Mutating a nanobody against a Sulfurovum HPt domain

The starting design is a 116-residue nanobody that sits on a mostly helical surface of an HPt domain-containing protein from an unclassified Sulfurovum. Structures and outcomes here are all predictions, with no measured affinities behind them. Numbering is sequential along each chain, not by an antibody scheme.

Target: MQKLIDETEAKAYVFLKEFGFEEDEIVPIVAKGKRDLETTLKNLEQMLSRPEAYSHDQADSILHALKGLLAQMGNKEKAEETEALREHPDRQKMLAWLERSRL

Starting nanobody: QVQLVESGGGLVRTGGSLRLSCAASGSISSSAFFKWYRQAPGLQREWIATIFNGEWTFYASSVEGRFTGSRENEETVYLYLNNLEPEDTAVYYCEVVDYVANKIYWGQGTQVTVSS

Structure prediction before any mutation:
């Protein structure tokens, strides 16, 4: 998950600075966002790890939360990708997306 | 056209409490976020709180533990001012950052006066 988290952290700094946030405001926001992203991505990974553990409703809920986090931190592209995964849910596509986000 | 209206300011004694509100009078994005600032006479405007969608709230160290922000809905936020001190006397401003519309809106401010 580190690639997506690092990418989103970098985007968040640029995004928040463009809207008038100062460094002391940005640091705690980014720290919270990284922690929440880490937790949410781990929950998604656990949900997708075994076919018998997969729940469409739970995966949809996790992807919805992930979209909100990514958008709030200025990673619009990744937020849109997660929404697209919700429109045509498929465990294998979600897993492939998650593996691409690690790299 | 979006207008922000702050309200809830007033005169309170040291140790008192107030609830400020900020309401947008037009359409803003559901992902827009609100900031609270204050400006005392002769001082620069000071950031005090940021309220995102969800339970993400952030505070300046000067008010953390005493002030609490909450979001009522997409267009309205509150700022609860507790245990007020004379040093909290200022005009309190609301700002909305609507990053989808690429717009920033400011309110007119509401006066808070804390007497000894």
């Amino acid at each position: 998950m580190q690639k997506l988290i690092d990418e989103t952290e970098a985007k968040a700094y640029v995004f928040l600075k463009e809207f008038g946030f100062e460094e002391d405001e940005i640091v705690p926001i980014v720290a919270k966002g990284k922690r929440d992203l880490e937790t949410t991505l781990k929950n998604l990974e656990q949900m997708l790890s075994r076919p018998e553990a997969y729940s469409h409703d739970q995966a949809d809920s996790i992807l919805h939360a992930l979209k909100g986090l990514l958008a709030q931190m200025g990673n619009k592209e990744k937020a849109e990708e997660t929404e697209a995964l919700r429109e045509h849910p498929d465990r294998q596509k979600m897993l492939a997306w998650l593996e691409r986000s690690r790299l | 056209q979006v207008q922000l209206v702050e309200s809830g300011g007033g005169l309170v004694r040291t140790g008192g409490s107030l609830r400020l509100s900020c309401a947008a009078s037009g359409s803003i994005s559901s992902s827009a976020f609100f900031k609270w600032y204050r400006q005392a006479p002769g001082l620069q405007r000071e950031w005090i709180a940021t309220i995102f969608n969800g339970e993400w709230t952030f505070y300046a160290s000067s008010v953390e533990g005493r002030f609490t922000g909450s979001r009522e809905n997409e267009e309205t936020v509150y700022l609860y001012l507790n245990n007020l001190e004379p040093e909290d006397t200022a005009v309190y401003y609301c700002e909305v950052v609507d990053y989808v519309a690429n717009k920033i809106y400011w309110g007119q401010g509401t006066q808070v006066t804390v007497s000894s």

From CDR1, Phe33 and Lys35 rest on the target's loop residue Phe21, and Lys35 forms a salt bridge to target Glu25, which framework Trp47 also touches. CDR2 lays Phe52, Trp56 and Phe58 along the target's helices, between them reaching Pro28, Ile29, Lys32, Asp36 and Gln72. From CDR3, Val97, Tyr99 and Ile104 gather around target Phe19. Each trial mutates the current lead, initially this design, and is compared with it.

1. The first trial puts tyrosine in place of the nanobody's Phe58, which lies against target Pro28, Ile29 and Lys32. Predicted binding is much weaker, and no reliable pose emerges. The only addition is a hydroxyl, which may be poorly accommodated on a surface made of proline, isoleucine and the hydrocarbon stem of lysine.

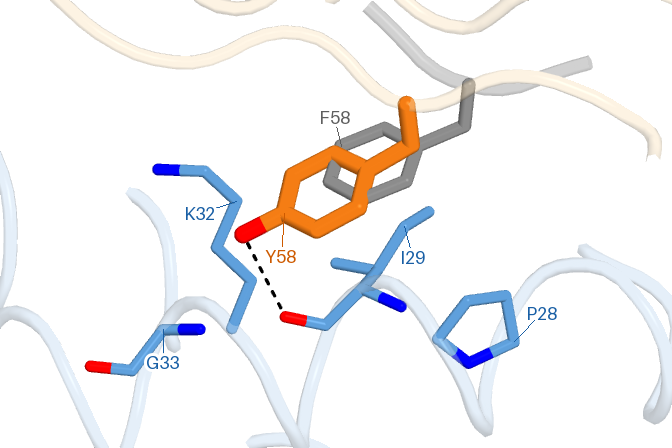
Tyrosine (orange) in place of Phe58 (gray), with target Pro28, Ile29, Lys32 and Gly33 in blue. Throughout, dashed lines are the polar contacts of just the one model drawn; the text counts only contacts that most of the models share.

2. Glutamate goes in place of Lys103, a CDR3 residue with no consistent target contact. Predicted binding is essentially unchanged. The glutamate finds no partner either, which probably explains why reversing the charge matters so little. The starting design remains the current lead.

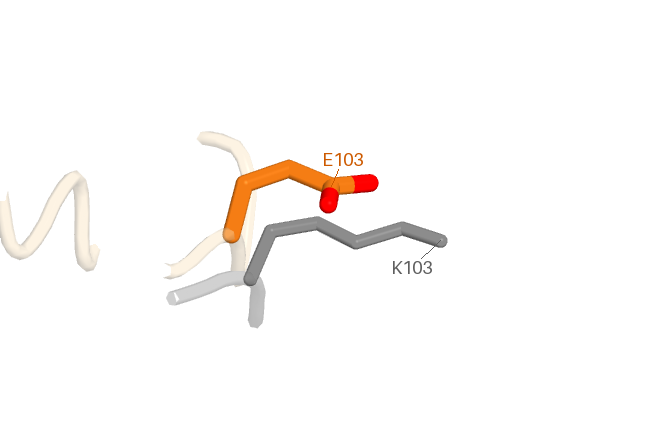
Glutamate in place of Lys103, with no target residue near enough to draw.

3. CDR2 takes proline in place of Phe52 and glutamine in place of Trp56. Phe52 touches target Ile29 and Gln72, while Trp56 covers Lys32, Gly33, Asp36, Leu69 and Met73 and hydrogen-bonds to Asp36. The pair gives weaker predicted binding and an uncertain pose. Losing the broad indole could be responsible, as could proline's constraint on the backbone; the trial cannot separate them.

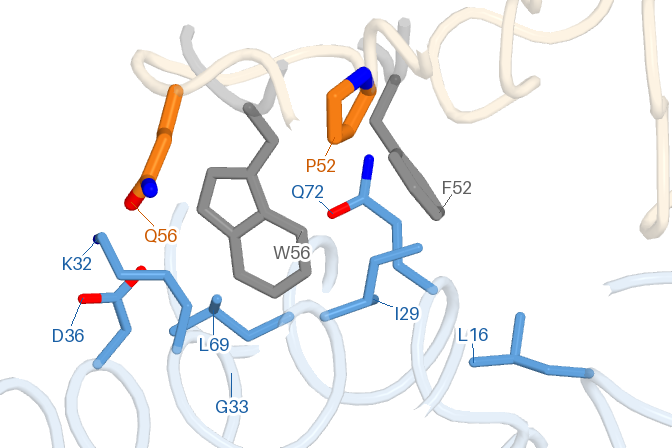
Proline at 52 and glutamine at 56, with target Leu16, Ile29, Lys32, Gly33, Asp36, Leu69 and Gln72.

4. Next comes lysine in place of Thr57, which has no steady hold on the target. Predicted binding is stronger, and this becomes the current lead. Lys57 makes no steady contact itself, but the interface shifts. Nanobody Glu55 gains a salt bridge to target Lys32, Trp56 reaches Ile29 and Val97 reaches Phe21. Meanwhile Thr50 eases off Phe21, Phe52 leaves Ile29, and Asn53 loses a backbone hydrogen bond to Gln72. The benefit seems indirect, perhaps through how CDR2 settles.

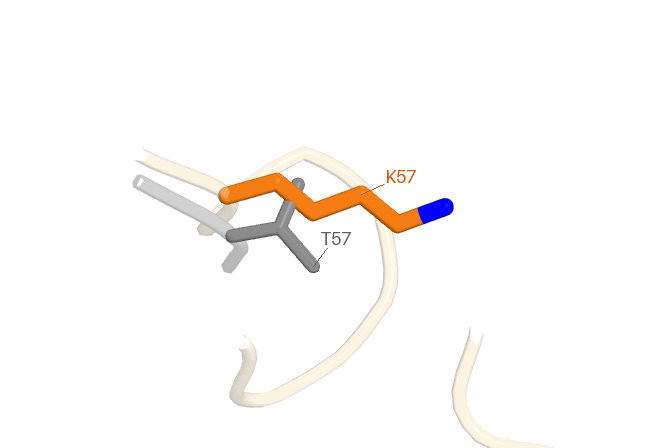
Lysine in place of Thr57, with no target residue close enough to show.

5. With Lys57 carried forward, this trial puts tryptophan in place of Phe52, which now touches only target Gln72. Predicted binding weakens. The larger ring still meets only Gln72, so it adds bulk without finding new partners and may make the loop harder to seat.

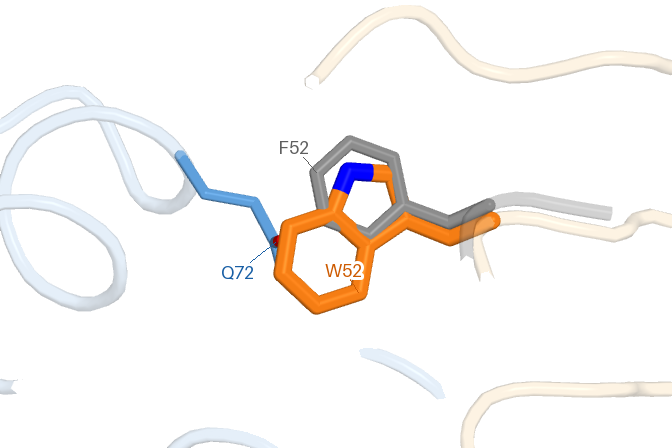
Tryptophan in place of Phe52, beside target Gln72.

6. Serine in place of Lys35 is combined with phenylalanine in place of Trp56. Lys35 touches target Phe21 and pairs with Glu25; Trp56 spans Ile29, Lys32, Gly33, Leu69 and Gln72 and hydrogen-bonds to Asp36. The result is far weaker predicted binding, with no dependable pose. Serine cannot form the salt bridge and phenylalanine lacks the indole NH, so either loss could account for it.

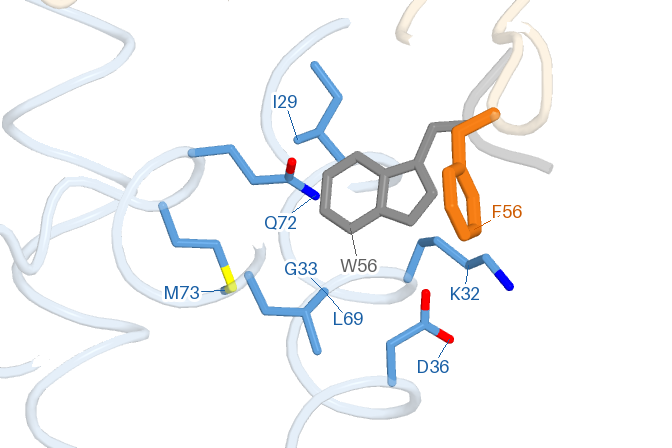
Phenylalanine in place of Trp56, laid onto the earlier pose, with target Ile29, Lys32, Gly33, Asp36, Leu69, Gln72 and Met73.

7. Here asparagine goes in place of Phe58, and phenylalanine in place of Tyr99. Phe58 covers target Pro28, Ile29 and Lys32, and Tyr99 contacts Phe15, Phe19, Ala71 and Gln72. Predicted binding is again much weaker, and the nanobody cannot be placed with confidence. A small amide seems a poor substitute for the ring at 58, though the missing hydroxyl at 99 may also count.

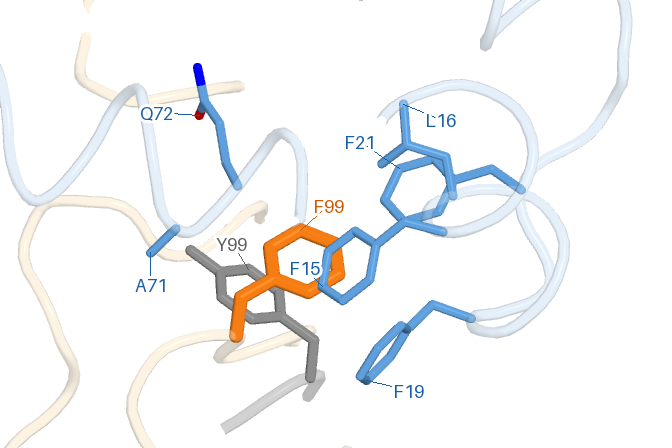
Phenylalanine in place of Tyr99, with target Phe15, Leu16, Phe19, Phe21, Ala71 and Gln72.

8. The mutation is leucine in place of Ile104, which leans on target Phe19. Predicted binding stays about level, and the current lead is kept. Leucine only grazes Phe19. Nanobody Phe33, Thr50 and Phe52 pick up target Phe15, Phe21 and Ile29 respectively, while the Glu55 salt bridge, Val97's contact with Phe21 and Tyr99's with Gln72 disappear. These exchanges may roughly cancel, and Glu55's pairing looks dispensable.

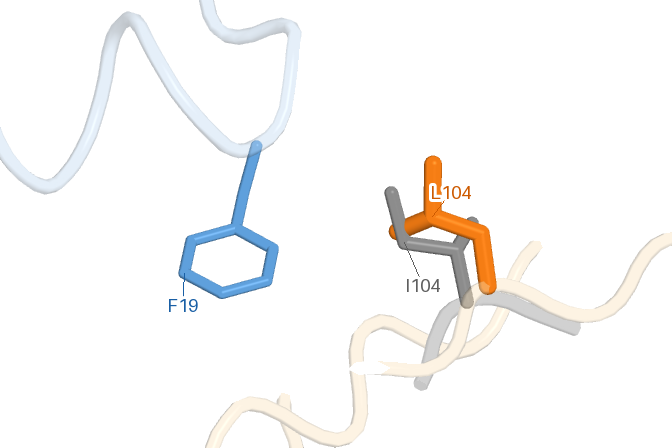
Leucine in place of Ile104, next to target Phe19.

9. This trial pairs glycine in place of Phe33, which rests on target Phe21, with arginine in place of Tyr99, which meets Phe15, Phe19, Ala71 and Gln72. Predicted binding becomes far weaker. Gly33 has no steady contact, and Phe52 now touches Phe21. Arg99 keeps Phe15, Phe19 and Gln72 and hydrogen-bonds to the Gln72 backbone. That bond apparently cannot offset removing both aromatic rings, whose separate costs are unknown.

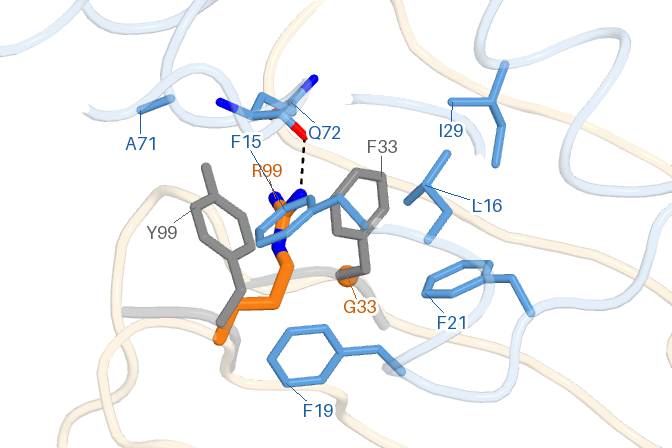
Glycine at 33 and arginine at 99, with target Phe15, Leu16, Phe19, Phe21, Ile29, Ala71 and Gln72.

10. Isoleucine goes in place of Thr50, a CDR2 residue just brushing target Phe21 and Glu25. Predicted binding is much weaker. Yet Ile50 sits against Phe21, Phe52 regains Ile29 and Trp56 presses on Asp36, with only the Glu55 salt bridge lost. The contacts do not readily explain this; possibly threonine's small, neutral, polar side chain better suits the space beside Glu25.

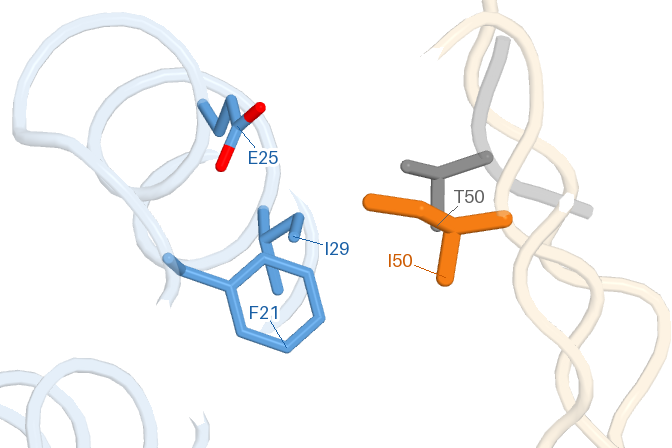
Isoleucine in place of Thr50, with target Phe21, Glu25 and Ile29.

11. The nanobody receives glycine in place of Ser31, which has no steady target contact, and alanine in place of Phe52, which touches target Gln72. Predicted binding strengthens, making this the current lead. Both new residues only skim Gln72, but Phe33 now lies against it and Asn53 recovers its backbone hydrogen bond to it. The Glu55 salt bridge goes. Less bulk may let the loops close around Gln72, consistent with tryptophan's result at 52, but neither mutation can be credited alone.

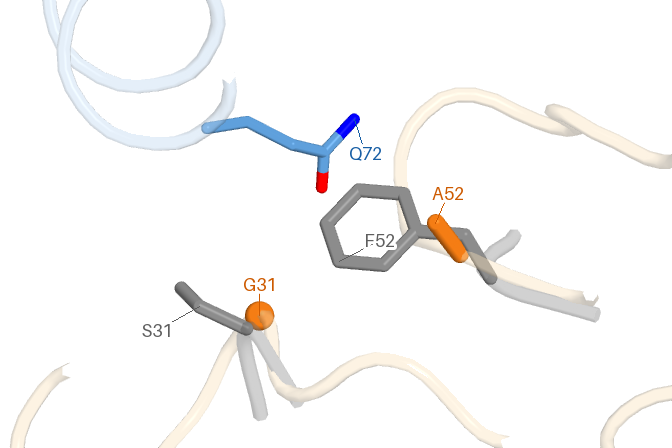
Glycine at 31 and alanine at 52, beside target Gln72.

12. On the lead carrying Gly31, Ala52 and Lys57, tyrosine is again tried in place of Phe58, still lying on target Pro28, Ile29 and Lys32. Once more, predicted binding is far weaker. This time there is a pose, and tyrosine touches the same residues. The contacts give no explanation, but the repeat suggests a real cost to placing a hydroxyl here.

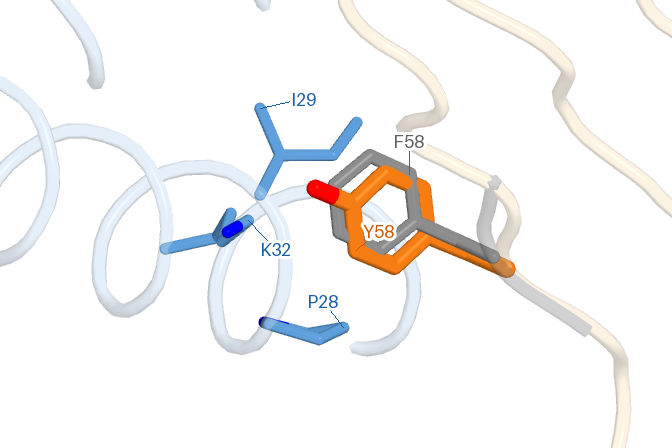
Tyrosine in place of Phe58, with target Pro28, Ile29 and Lys32.

13. Isoleucine in place of Phe33 comes with histidine in place of Asn53. Phe33 now reaches target Leu16, Phe21 and Gln72, and Asn53 has its backbone hydrogen bond to Gln72. Together they make predicted binding weaker. His53 preserves that bond and Trp56 gains packing against Asp36, but Ile33 retains only Phe21. The shorter reach at 33 is a plausible cause, though histidine is not tested separately.

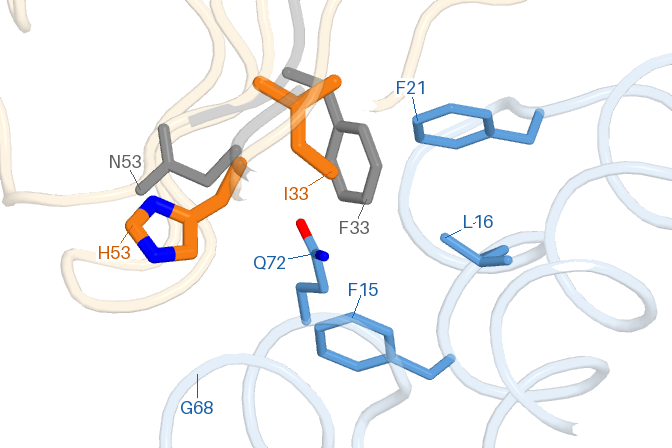
Isoleucine at 33 and histidine at 53, with target Phe15, Leu16, Phe21, Gly68 and Gln72.

14. Tryptophan goes in place of Lys35, the residue that lies along target Phe21 and pairs with Glu25. Predicted binding is much weaker, and no trustworthy pose is found. Lysine offers a slim hydrocarbon stem to the ring and a positive tip to the carboxylate. Tryptophan lacks the charge and is probably too bulky as well.

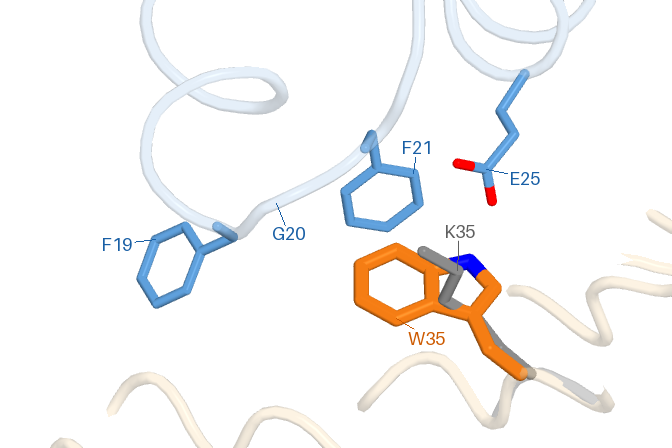
Tryptophan in place of Lys35, laid onto the earlier pose, with target Phe19, Gly20, Phe21 and Glu25.

15. The mutations are serine in place of Phe58, which covers target Pro28, Ile29 and Lys32, and leucine in place of Val97, which touches Phe19 and Phe21. Far weaker predicted binding follows, with the pose unresolved. Serine would leave a nonpolar patch uncovered, in keeping with the other replacements of Phe58, so little can be concluded about leucine.

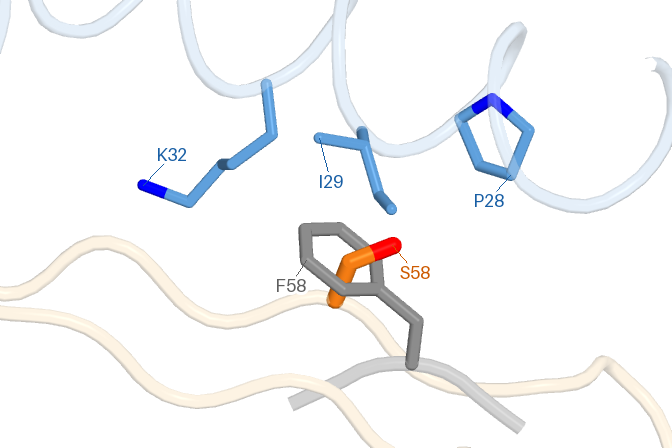
Serine in place of Phe58, with target Pro28, Ile29 and Lys32.

16. This trial puts aspartate in place of Thr50, lightly in touch with target Phe21 and Glu25. Predicted binding is much weaker. Asp50 brings a negative charge close to Glu25, and the likely repulsion seems to outweigh new contacts from Phe33 to target Ile29 and from Tyr99 to Lys76 and the Ala71 backbone. Taken with isoleucine, this suggests the position favors something small, polar and uncharged.

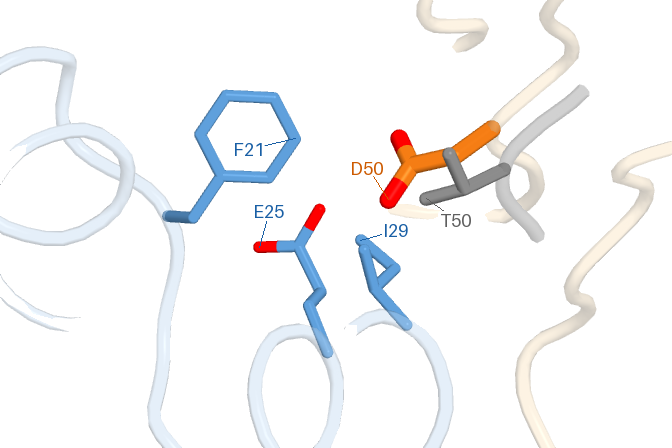
Aspartate in place of Thr50, with target Phe21, Glu25 and Ile29.

17. Histidine goes in place of Trp56, which spreads across target Ile29, Lys32, Gly33, Leu69, Gln72 and Met73 and hydrogen-bonds to Asp36. The variant shows far weaker predicted binding. Histidine keeps the Asp36 bond but packs only against Lys32, and Asn53 loses its bond to Gln72. The hydrogen bond alone appears insufficient without the indole's broad surface.

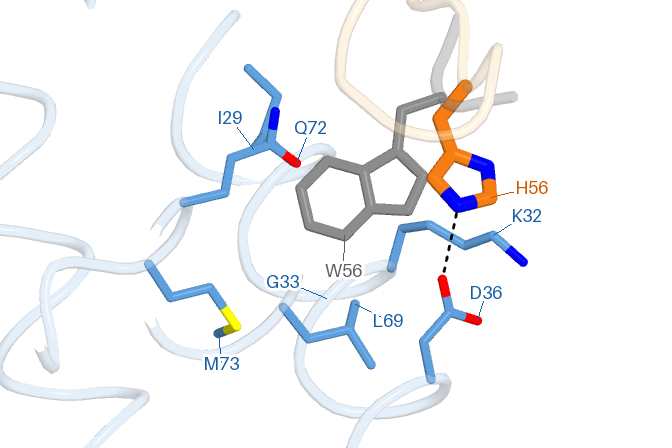
Histidine in place of Trp56, with target Ile29, Lys32, Gly33, Asp36, Leu69, Gln72 and Met73.

18. CDR1 takes tyrosine in place of Phe33 and glutamate in place of Lys35. Phe33 touches target Leu16, Phe21 and Gln72, while Lys35 touches Phe21 and pairs with Glu25. Predicted binding is much weaker, with no convincing pose. Glutamate would turn a salt bridge into a repulsion, although the added hydroxyl at 33 could contribute too.

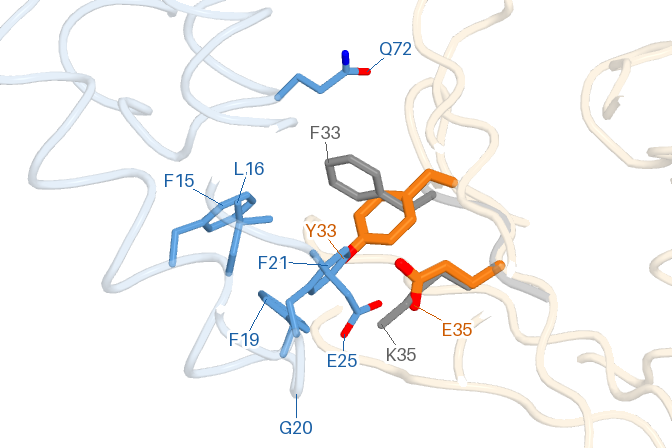
Tyrosine at 33 and glutamate at 35, laid onto the earlier pose, with target Phe15, Leu16, Phe19, Gly20, Phe21, Glu25 and Gln72.

19. Lysine goes in place of Tyr99, which contacts target Phe15, Phe19, Ala71 and Gln72. Predicted binding is far weaker. Lysine holds on to the phenylalanines but loses Ala71 and Gln72. A flexible, charged chain probably cannot bridge these helical surfaces as the flat tyrosine ring does.

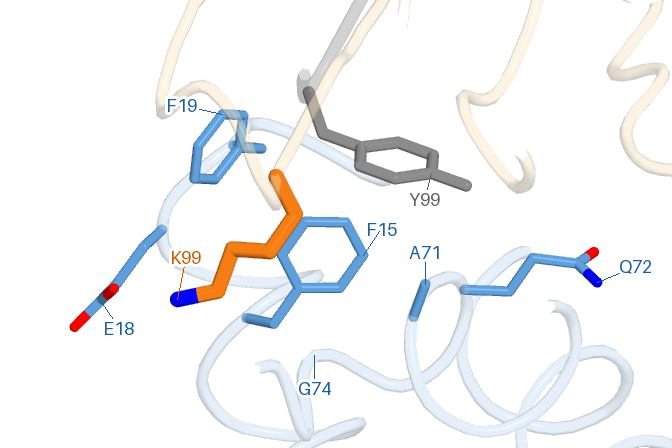
Lysine in place of Tyr99, with target Phe15, Glu18, Phe19, Ala71, Gln72 and Gly74.

The best design is the one from trial 11, with glycine in place of Ser31, alanine in place of Phe52 and lysine in place of Thr57. Its interface is confidently modelled, and its predicted binding is much stronger than the starting design's.

Final nanobody: QVQLVESGGGLVRTGGSLRLSCAASGSISSGAFFKWYRQAPGLQREWIATIANGEWKFYASSVEGRFTGSRENEETVYLYLNNLEPEDTAVYYCEVVDYVANKIYWGQGTQVTVSS

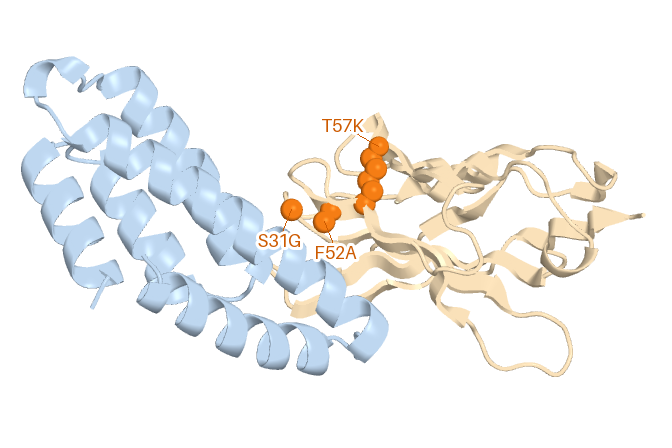
The final complex, target pale blue and nanobody pale orange, with side chains that differ from the start as orange spheres.

For this target, the predictions favor keeping the main aromatic contacts and the salt bridge to Glu25. Nanobody Trp56 supplies a broad face to the helices and a hydrogen bond to target Asp36. Phe58 covers target Pro28, Ile29 and Lys32 best without a hydroxyl, and Tyr99 links the target's Phe15 and Phe19 to Ala71 and Gln72. Phe33 appears useful against target Leu16, Phe21 and Gln72, though it is only ever changed alongside another residue. Position 35 calls for a slim, positive side chain facing Glu25, with Trp47 and a small, neutral Thr50 nearby. Aliphatic residues at 97 and 104 complete the packing around target Phe19.

The predicted gains come from the margins: lysine at 57, and glycine at 31 together with alanine at 52. The models argue against negative charge near target Glu25, extra bulk at nanobody positions 35, 50 and 52, and smaller or more polar replacements for the central aromatic rings.